A tyrosine on a target loop, with four binder side chains gathered around it, is the landmark of this site. The target is a cell wall hydrolase SleB domain-containing protein from a Bacillota bacterium, and the binder is a 64-residue miniprotein. All structures and binding changes here come from computational prediction, not laboratory measurement.

Target sequence: MADALLPRIYELKVTAPGYQDYSTQVAIGVENISLHIKMQPIVAPPPPPPPSTTDPGFSAADIDLLARLVHAEAEGEPYIGKVAAAATVLNRVVSRDYPNTIPEVIYQVIDGRYVQYEPVLNGRINIPAGAEAKRATREAVGGSDPSLGAIGFYNPAKTTNAWVRSRPTTIVIGNHVFFK

Starting binder: SLRELFALFMKNSNPQTDDYDEVLADFEAFVALARKAGDKELLAEAKKKKALFQRYGGRGPRFQ

The two are predicted to dock like this:
């Protein structure tokens, strides 16, 4: 199977005094999109997670938040890669090493400095999810885990962090290396 | 003072930029300088912050 579904990805970086640097990826050859860049001020970490119910299932709001993360992280990835990305967040939710709700995992900040998901940092988490991301998220919530138990993923073309690269790889899907 | 320089480094660095190797080298320099100065408290703090940077730093958490 040729890798014809992987678009060329370009990084757009916008800087302004008093604002966080804005970086995003623009896929060329999938679709042309008009970017509406909303600069984020240099501010404290994102707001605290919203209150969650104690319902044993995930709320519609939590599933929508996860779908928005999947859309922002994996829009250009194969469908099964979108399911895998969603599953890594869910694997964190059930892990003793991470917070135990979807919003707390997605909005987690370590040591007051390390935002765990770039869409939270650059505001893409606020962009509504597309239909494929929503479907993939529901499939992962339903129990599908193509990540094979991974707790994260990275694009090796973008990540230089040695700790992430040293982790055991579970699977490679599209541009993402999944690890545990 | 060395402690004041480290505080400025921590305040002014962006640990999630593309300059992973530069930030790491700066942490290593502060660890070395704190060790040479015999400042045990700064050494422990610099080592702790370096370890957090090594795990979570760099452009794009890997969870992207």
């Amino acid at each position: 199977m040729a890798d014809a579904l992987l678009p060329r990805i370009y990084e757009l970086k916008v800087t302004a005094p008093g604002y966080q640097d804005y970086s995003t990826q623009v896929a060329i050859g999938v679709e042309n999109i008009s970017l509406h860049i909303k600069m984020q001020p240099i501010v404290a970490p994102p707001p605290p997670p919203p209150p969650s119910t104690t319902d044993p299932g995930f709320s519609a709001a939590d599933i929508d938040l996860l779908a928005r993360l999947v859309h922002a992280e994996a829009e250009g990835e194969p469908y099964i890669g979108k399911v895998a990305a969603a599953a890594t967040v869910l694997n964190r939710v059930v892990s003793r090493d991470y917070p135990n709700t979807i919003p707390e995992v997605i909005y987690q900040v370590i040591d007051g400095r390390y935002v765990q998901y770039e869409p939270v940092l650059n505001g893409r988490i606020n962009i509504p999810a597309g239909a494929e991301a929503k479907r993939a998220t529901r499939e992962a919530v339903g129990g599908s885990d193509p990540s094979l138990g991974a707790i994260g993923f990275y694009n090796p073309a973008k990540t230089t962090n040695a700790w992430v690269r040293s982790r055991p790889t579970t699977i490679v899907i599209g541009n993402h290396v999944f690890f545990k | 003072s060395l402690r004041e320089l480290f505080a400025l480094f921590m305040k002014n660095s962006n640990p999630q930029t593309d300059d992973y190797d530069e930030v790491l080298a700066d942490f290593e320099a502060f660890v070395a300088l704190a060790r040479k100065a015999g400042d045990k408290e700064l050494l422990a703090e610099a080592k702790k912050k370096k370890a957090l940077f090594q795990r979570y730093g760099g452009r794009g958490p890997r969870f992207q």

That tyrosine is Tyr114, and the binder meets it with Pro15, Gln16, Phe53 and Tyr56. The binder's third helix also reaches target Asp111, Asn161 and Trp163, while its tail lies against target Phe153 and Glu118. All mutations below are in the binder.

## Gln64 to Ala

Changing Gln64 to Ala scores about level with the starting design, which stays the incumbent, our best so far. The terminal glutamine rests against target Glu118 and hydrogen-bonds to it, whereas alanine only grazes target Lys158. Those glutamine contacts seem to add little.

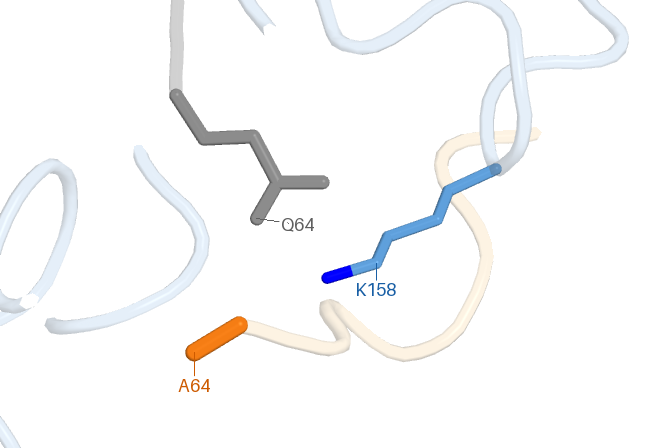
Gln64 to Ala near target Lys158, with the old side chain gray, the new one orange and target residues blue. These views use one predicted model apiece and draw its polar contacts as dashes; a bond that most other predictions lack is treated as absent in the text.

## Arg62 to His

Arg62 to His scores above the incumbent and is carried forward. The arginine, in the tail, has no stable partner. Histidine lies against target Tyr117 and Phe153, hydrogen-bonds to the backbone of Gln116 and Phe153, and pairs its main chain with those of Glu118 and Phe153. A compact polar ring probably fits here better than a long, charged chain. Binder Arg59 also gains backbone bonds to target Thr160 and Asn161, though binder Phe63 leaves target Arg92 and Phe179.

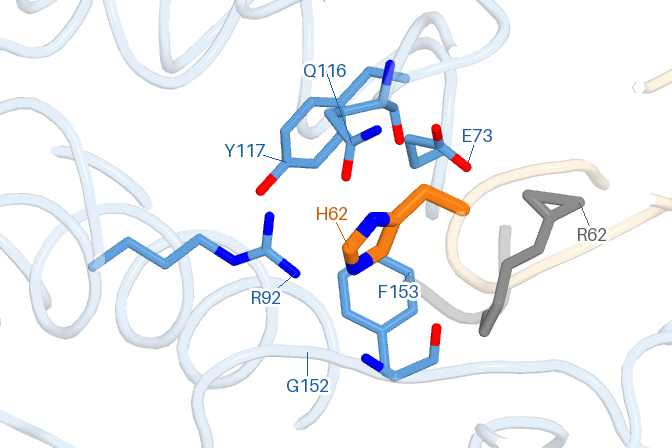
Arg62 to His among target Gln116, Tyr117 and Phe153.

## Lys36 to Arg, Gly57 to His

Together, Lys36 to Arg and Gly57 to His score far below the incumbent. Position 36, in the second helix, makes no lasting target contact either way, and position 57, just past the third, keeps its backbone bond to target Asn161. But the binder shifts, taking its Gln16 off target Tyr114 and Val115 and its Tyr20 off Asn161. I suspect the lost glycine, though the mutations aren't separated.

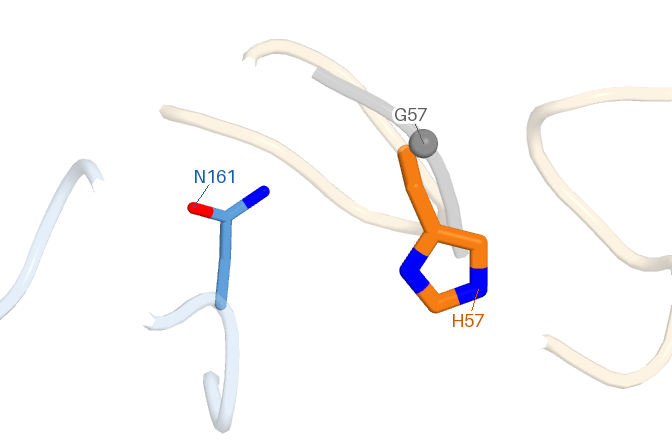
Gly57 to His beside target Asn161.

## Tyr56 to Val

Tyr56 to Val is predicted to be very harmful. From the third helix, the tyrosine spans target Ile110, Tyr114 and Gln116; with valine, the binder cannot be placed reliably. A short, branched side chain presumably cannot cover that surface.

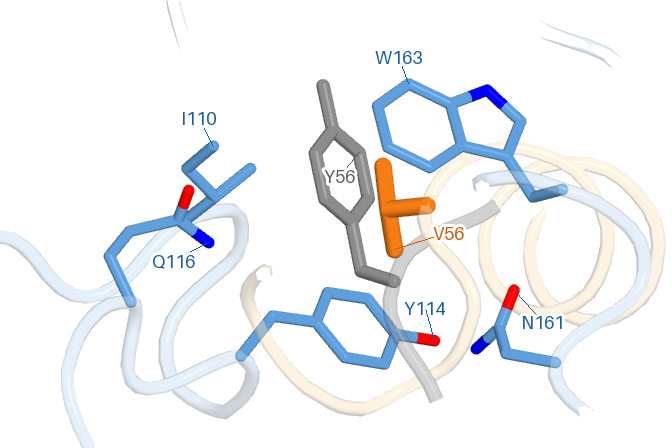
Tyr56 to Val with target Ile110, Tyr114 and Gln116.

## Ser13 to Arg

Replacing Ser13 with Arg drops the design far below the incumbent. This loop serine hydrogen-bonds to target Arg113, and the mutant has no trustworthy binding mode. Repulsion between the two arginines is a plausible cause.

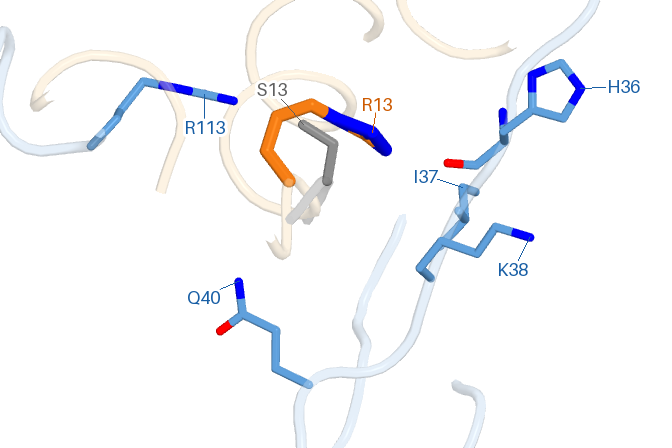
Ser13 to Arg, overlaid on the earlier pose, with target Arg113.

## Tyr20 to Glu, Arg59 to Tyr

The mutant combining Tyr20 to Glu and Arg59 to Tyr scores below the incumbent. In the second helix, position 20 trades packing against target Asn161 for a hydrogen bond to Thr160. In the tail, position 59 loses its salt bridge to target Glu118 and its backbone pairing with Asn161. Binder Gln16 also leaves target Tyr114. The lost charge pair may matter, but either mutation could be responsible.

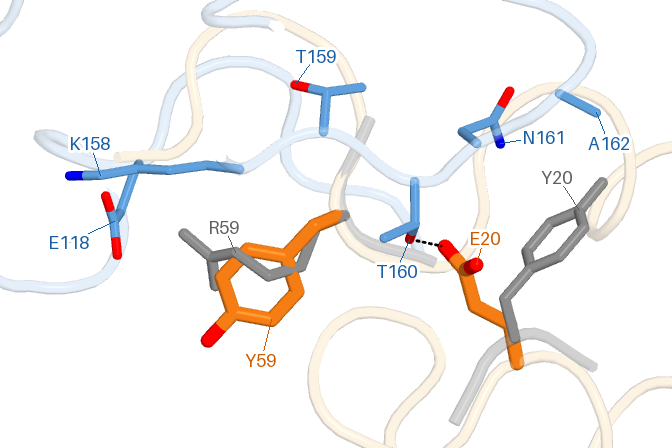
Tyr20 to Glu and Arg59 to Tyr with target Glu118, Thr160 and Asn161.

## Phe63 to Lys

For Phe63 to Lys, the prediction is severe harm. The incumbent's ring lies across target Val115, Tyr117 and Glu118, while lysine yields no convincing complex. Despite the nearby glutamate, this patch appears to prefer a broad nonpolar face to a flexible cation.

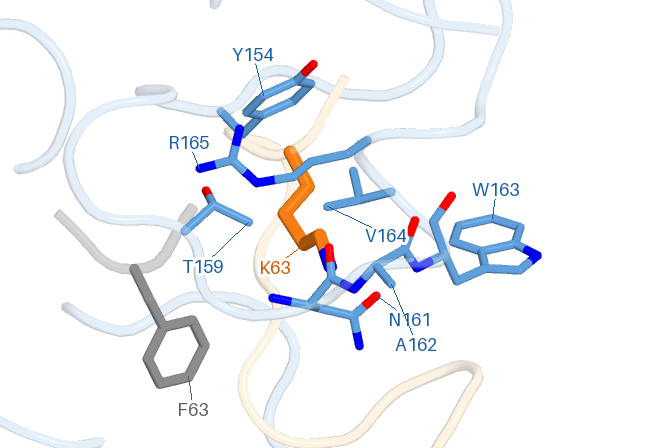
Phe63 to Lys, overlaid on the earlier pose, with target Tyr154, Trp163 and Val164.

## Asn12 to Gln, Ser13 to Phe

Asn12 to Gln with Ser13 to Phe is predicted to be helpful, and both join the incumbent. Position 12, ending the first helix, has no settled target contact before or after. Phe13 replaces serine's hydrogen bond to target Arg113 with packing, and aromatic rings generally suit arginine. That is the likelier explanation, though neither mutation is tested alone. Meanwhile, binder Met10 stops packing against Arg113, and binder Gln16 gives up target Tyr114 and Val115.

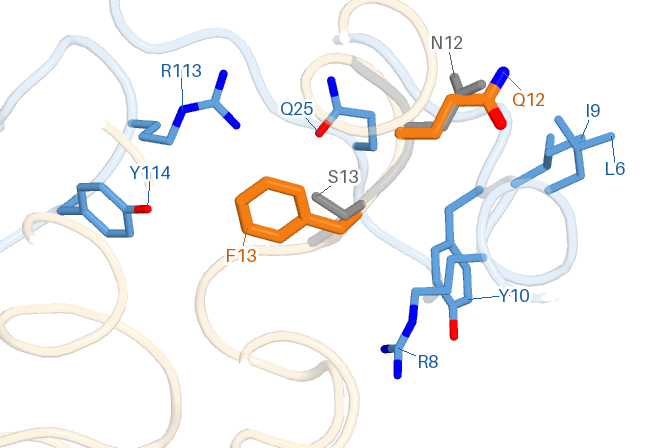
Asn12 to Gln and Ser13 to Phe with target Arg113 and Tyr114.

## Pro61 to Ser

Pro61 to Ser scores far below the new incumbent. The tail proline sits against target Val164 and Phe179, whereas serine merely brushes Gln116 and Asn161. The binder moves, and its Tyr20, Gln54 and Tyr56 lose contacts. Proline probably supplies both a nonpolar surface and a stiff backbone.

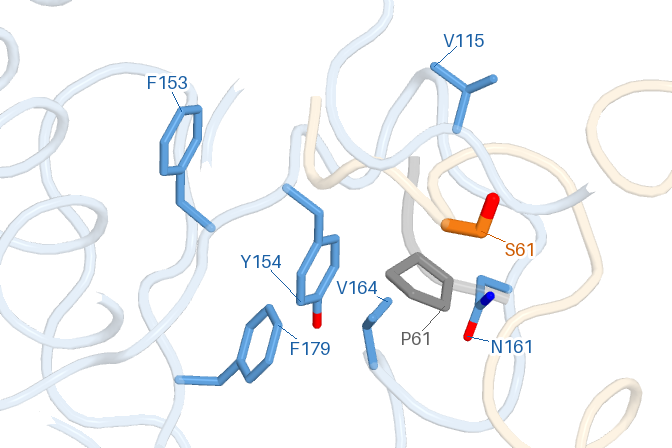
Pro61 to Ser with target Asn161, Val164 and Phe179.

## Val23 to Arg

Val23 to Arg is predicted to do great harm. This second-helix valine has no regular target partner, yet the mutant's placement becomes uncertain. The contacts don't explain it; perhaps arginine disturbs the binder's own fold.

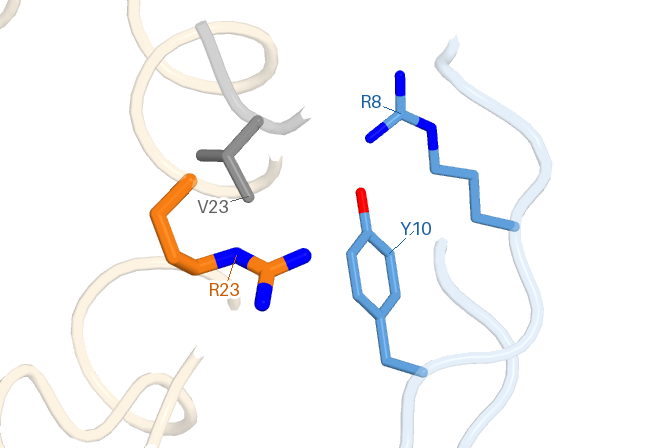
Val23 to Arg with target Arg8 and Tyr10.

## Gln16 to Phe, Gly57 to Leu

Pairing Gln16 to Phe with Gly57 to Leu scores far below the incumbent. Beforehand, loop residue Gln16 hydrogen-bonds to the backbone of target Arg113, and the Gly57 backbone bonds to target Asn161. The mutant gives no dependable structure, so this result alone cannot assign blame.

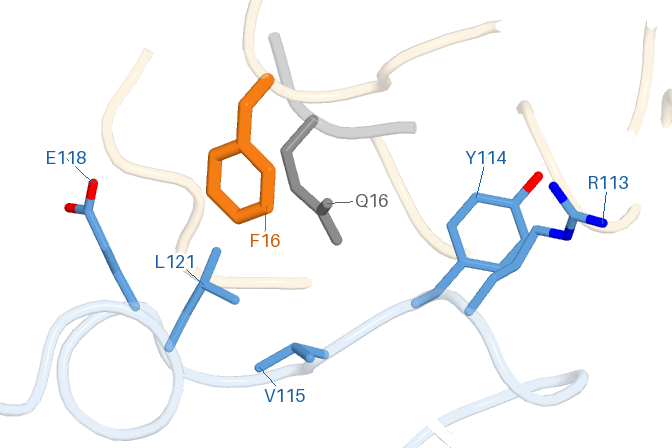
Gln16 to Phe, overlaid on the earlier pose, with target Arg113, Tyr114 and Val115.

## Gln16 to Trp, Arg55 to Trp

Gln16 to Trp plus Arg55 to Trp is predicted to be strongly harmful. Trp16 exchanges the bond to target Arg113 for packing against Tyr114, Val115 and Leu121. In the third helix, Trp55 keeps target Trp163 and adds Ile151, Arg167 and Phe179, but loses the backbone bond to Asn161. Binder Arg59 also loses contacts with target Thr159 and Thr160. The added bulk may cost more along that target loop than it gains elsewhere.

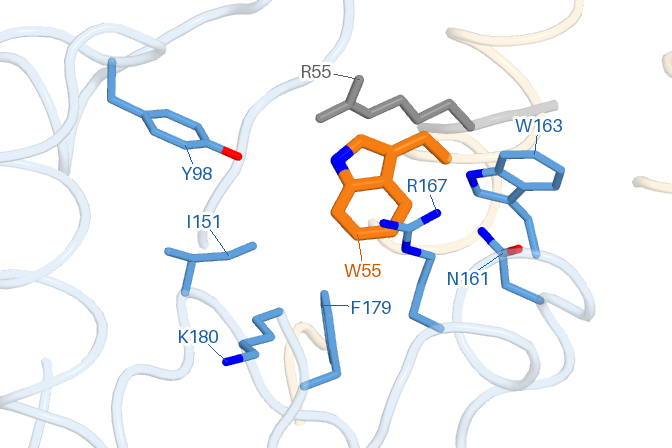
Arg55 to Trp among target Ile151, Trp163, Arg167 and Phe179.

## Phe63 to Leu

With Phe63 to Leu, the design falls far below the incumbent. Leucine keeps target Glu118 but loses Val115 and Tyr117, and the binder shifts, loosening its Arg59 from target Thr159 and Thr160. Taken with the lysine mutant, this suggests that the ring's size and flatness matter, beyond hydrophobicity.

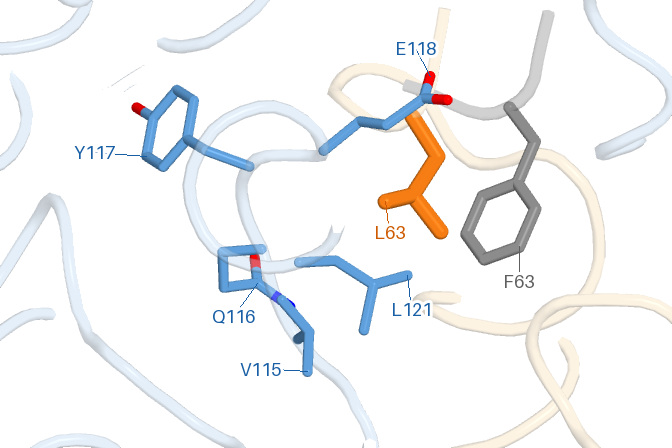
Phe63 to Leu with target Val115, Tyr117 and Glu118.

## Gln16 to Phe

Alone, Gln16 to Phe scores above the incumbent and is kept. It trades the hydrogen bond to target Arg113 for packing against Tyr114, Val115 and Leu121, a nonpolar patch that should welcome a ring. This implicates Gly57 to Leu in the earlier pair. Tryptophan reaches the same patch, so its partner, Arg55 to Trp, becomes suspect too, although Trp16 might simply be too large.

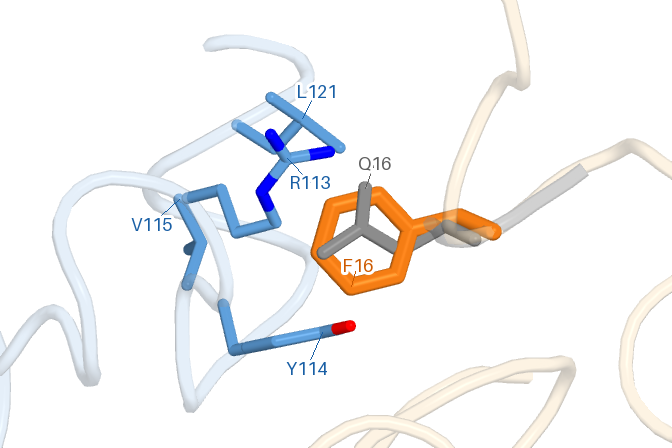
Gln16 to Phe with target Tyr114, Val115 and Leu121.

## Gly57 to Thr

Gly57 to Thr lands far below the incumbent. Threonine retains the backbone bond to target Asn161 and touches Tyr114, but the binder is displaced. Its Tyr20 leaves Asn161, and its Arg59 loses the salt bridge to target Glu118 and backbone pairing with Thr160. This turn probably needs glycine's small size or backbone freedom, which also fits the histidine and leucine mutants.

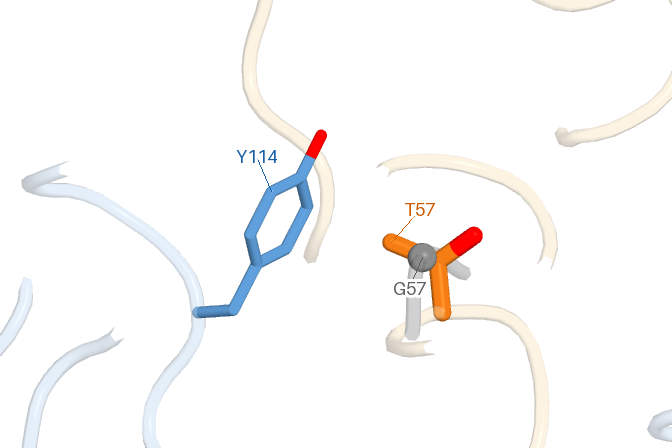
Gly57 to Thr beside target Tyr114.

## What this target wants

The best design carries Asn12 to Gln, Ser13 to Phe, Gln16 to Phe and Arg62 to His. It scores far above the start, with a confidently predicted interface.

Final binder: SLRELFALFMKQFNPFTDDYDEVLADFEAFVALARKAGDKELLAEAKKKKALFQRYGGRGPHFQ

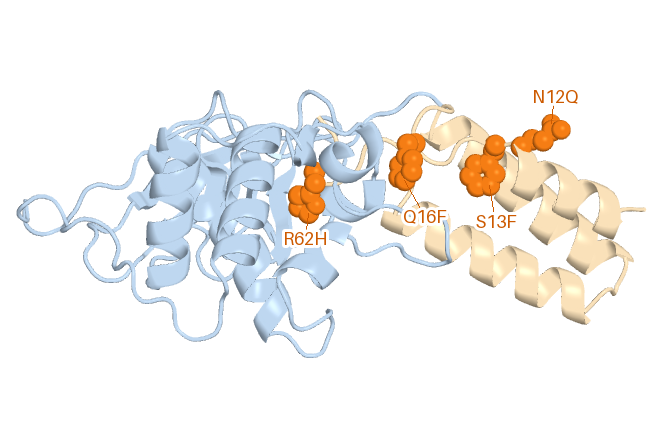
The final complex, with the target pale blue, the binder pale orange and side chains that differ from the start as orange spheres.

The predictions favor aromatic binder residues around the target's Tyr114 loop: Phe16 on the nonpolar patch, Tyr56 across Ile110 and Gln116, and probably Phe13 against Arg113. In the binder's tail they favor a rigid Pro61, a hydrogen-bonding His62 and a full ring at Phe63, with Arg59 probably helping through target Glu118 and Thr160. Binder Gln64 appears dispensable, at least in the starting design.

They argue against giving the binder a side chain at 57, arginine at 13 or 23, or a smaller or charged replacement for the ring at 63, and against shortening Tyr56. Extra bulk deserves caution wherever it weakens the binder's hold on target Thr159 to Asn161, even when it brings new contacts.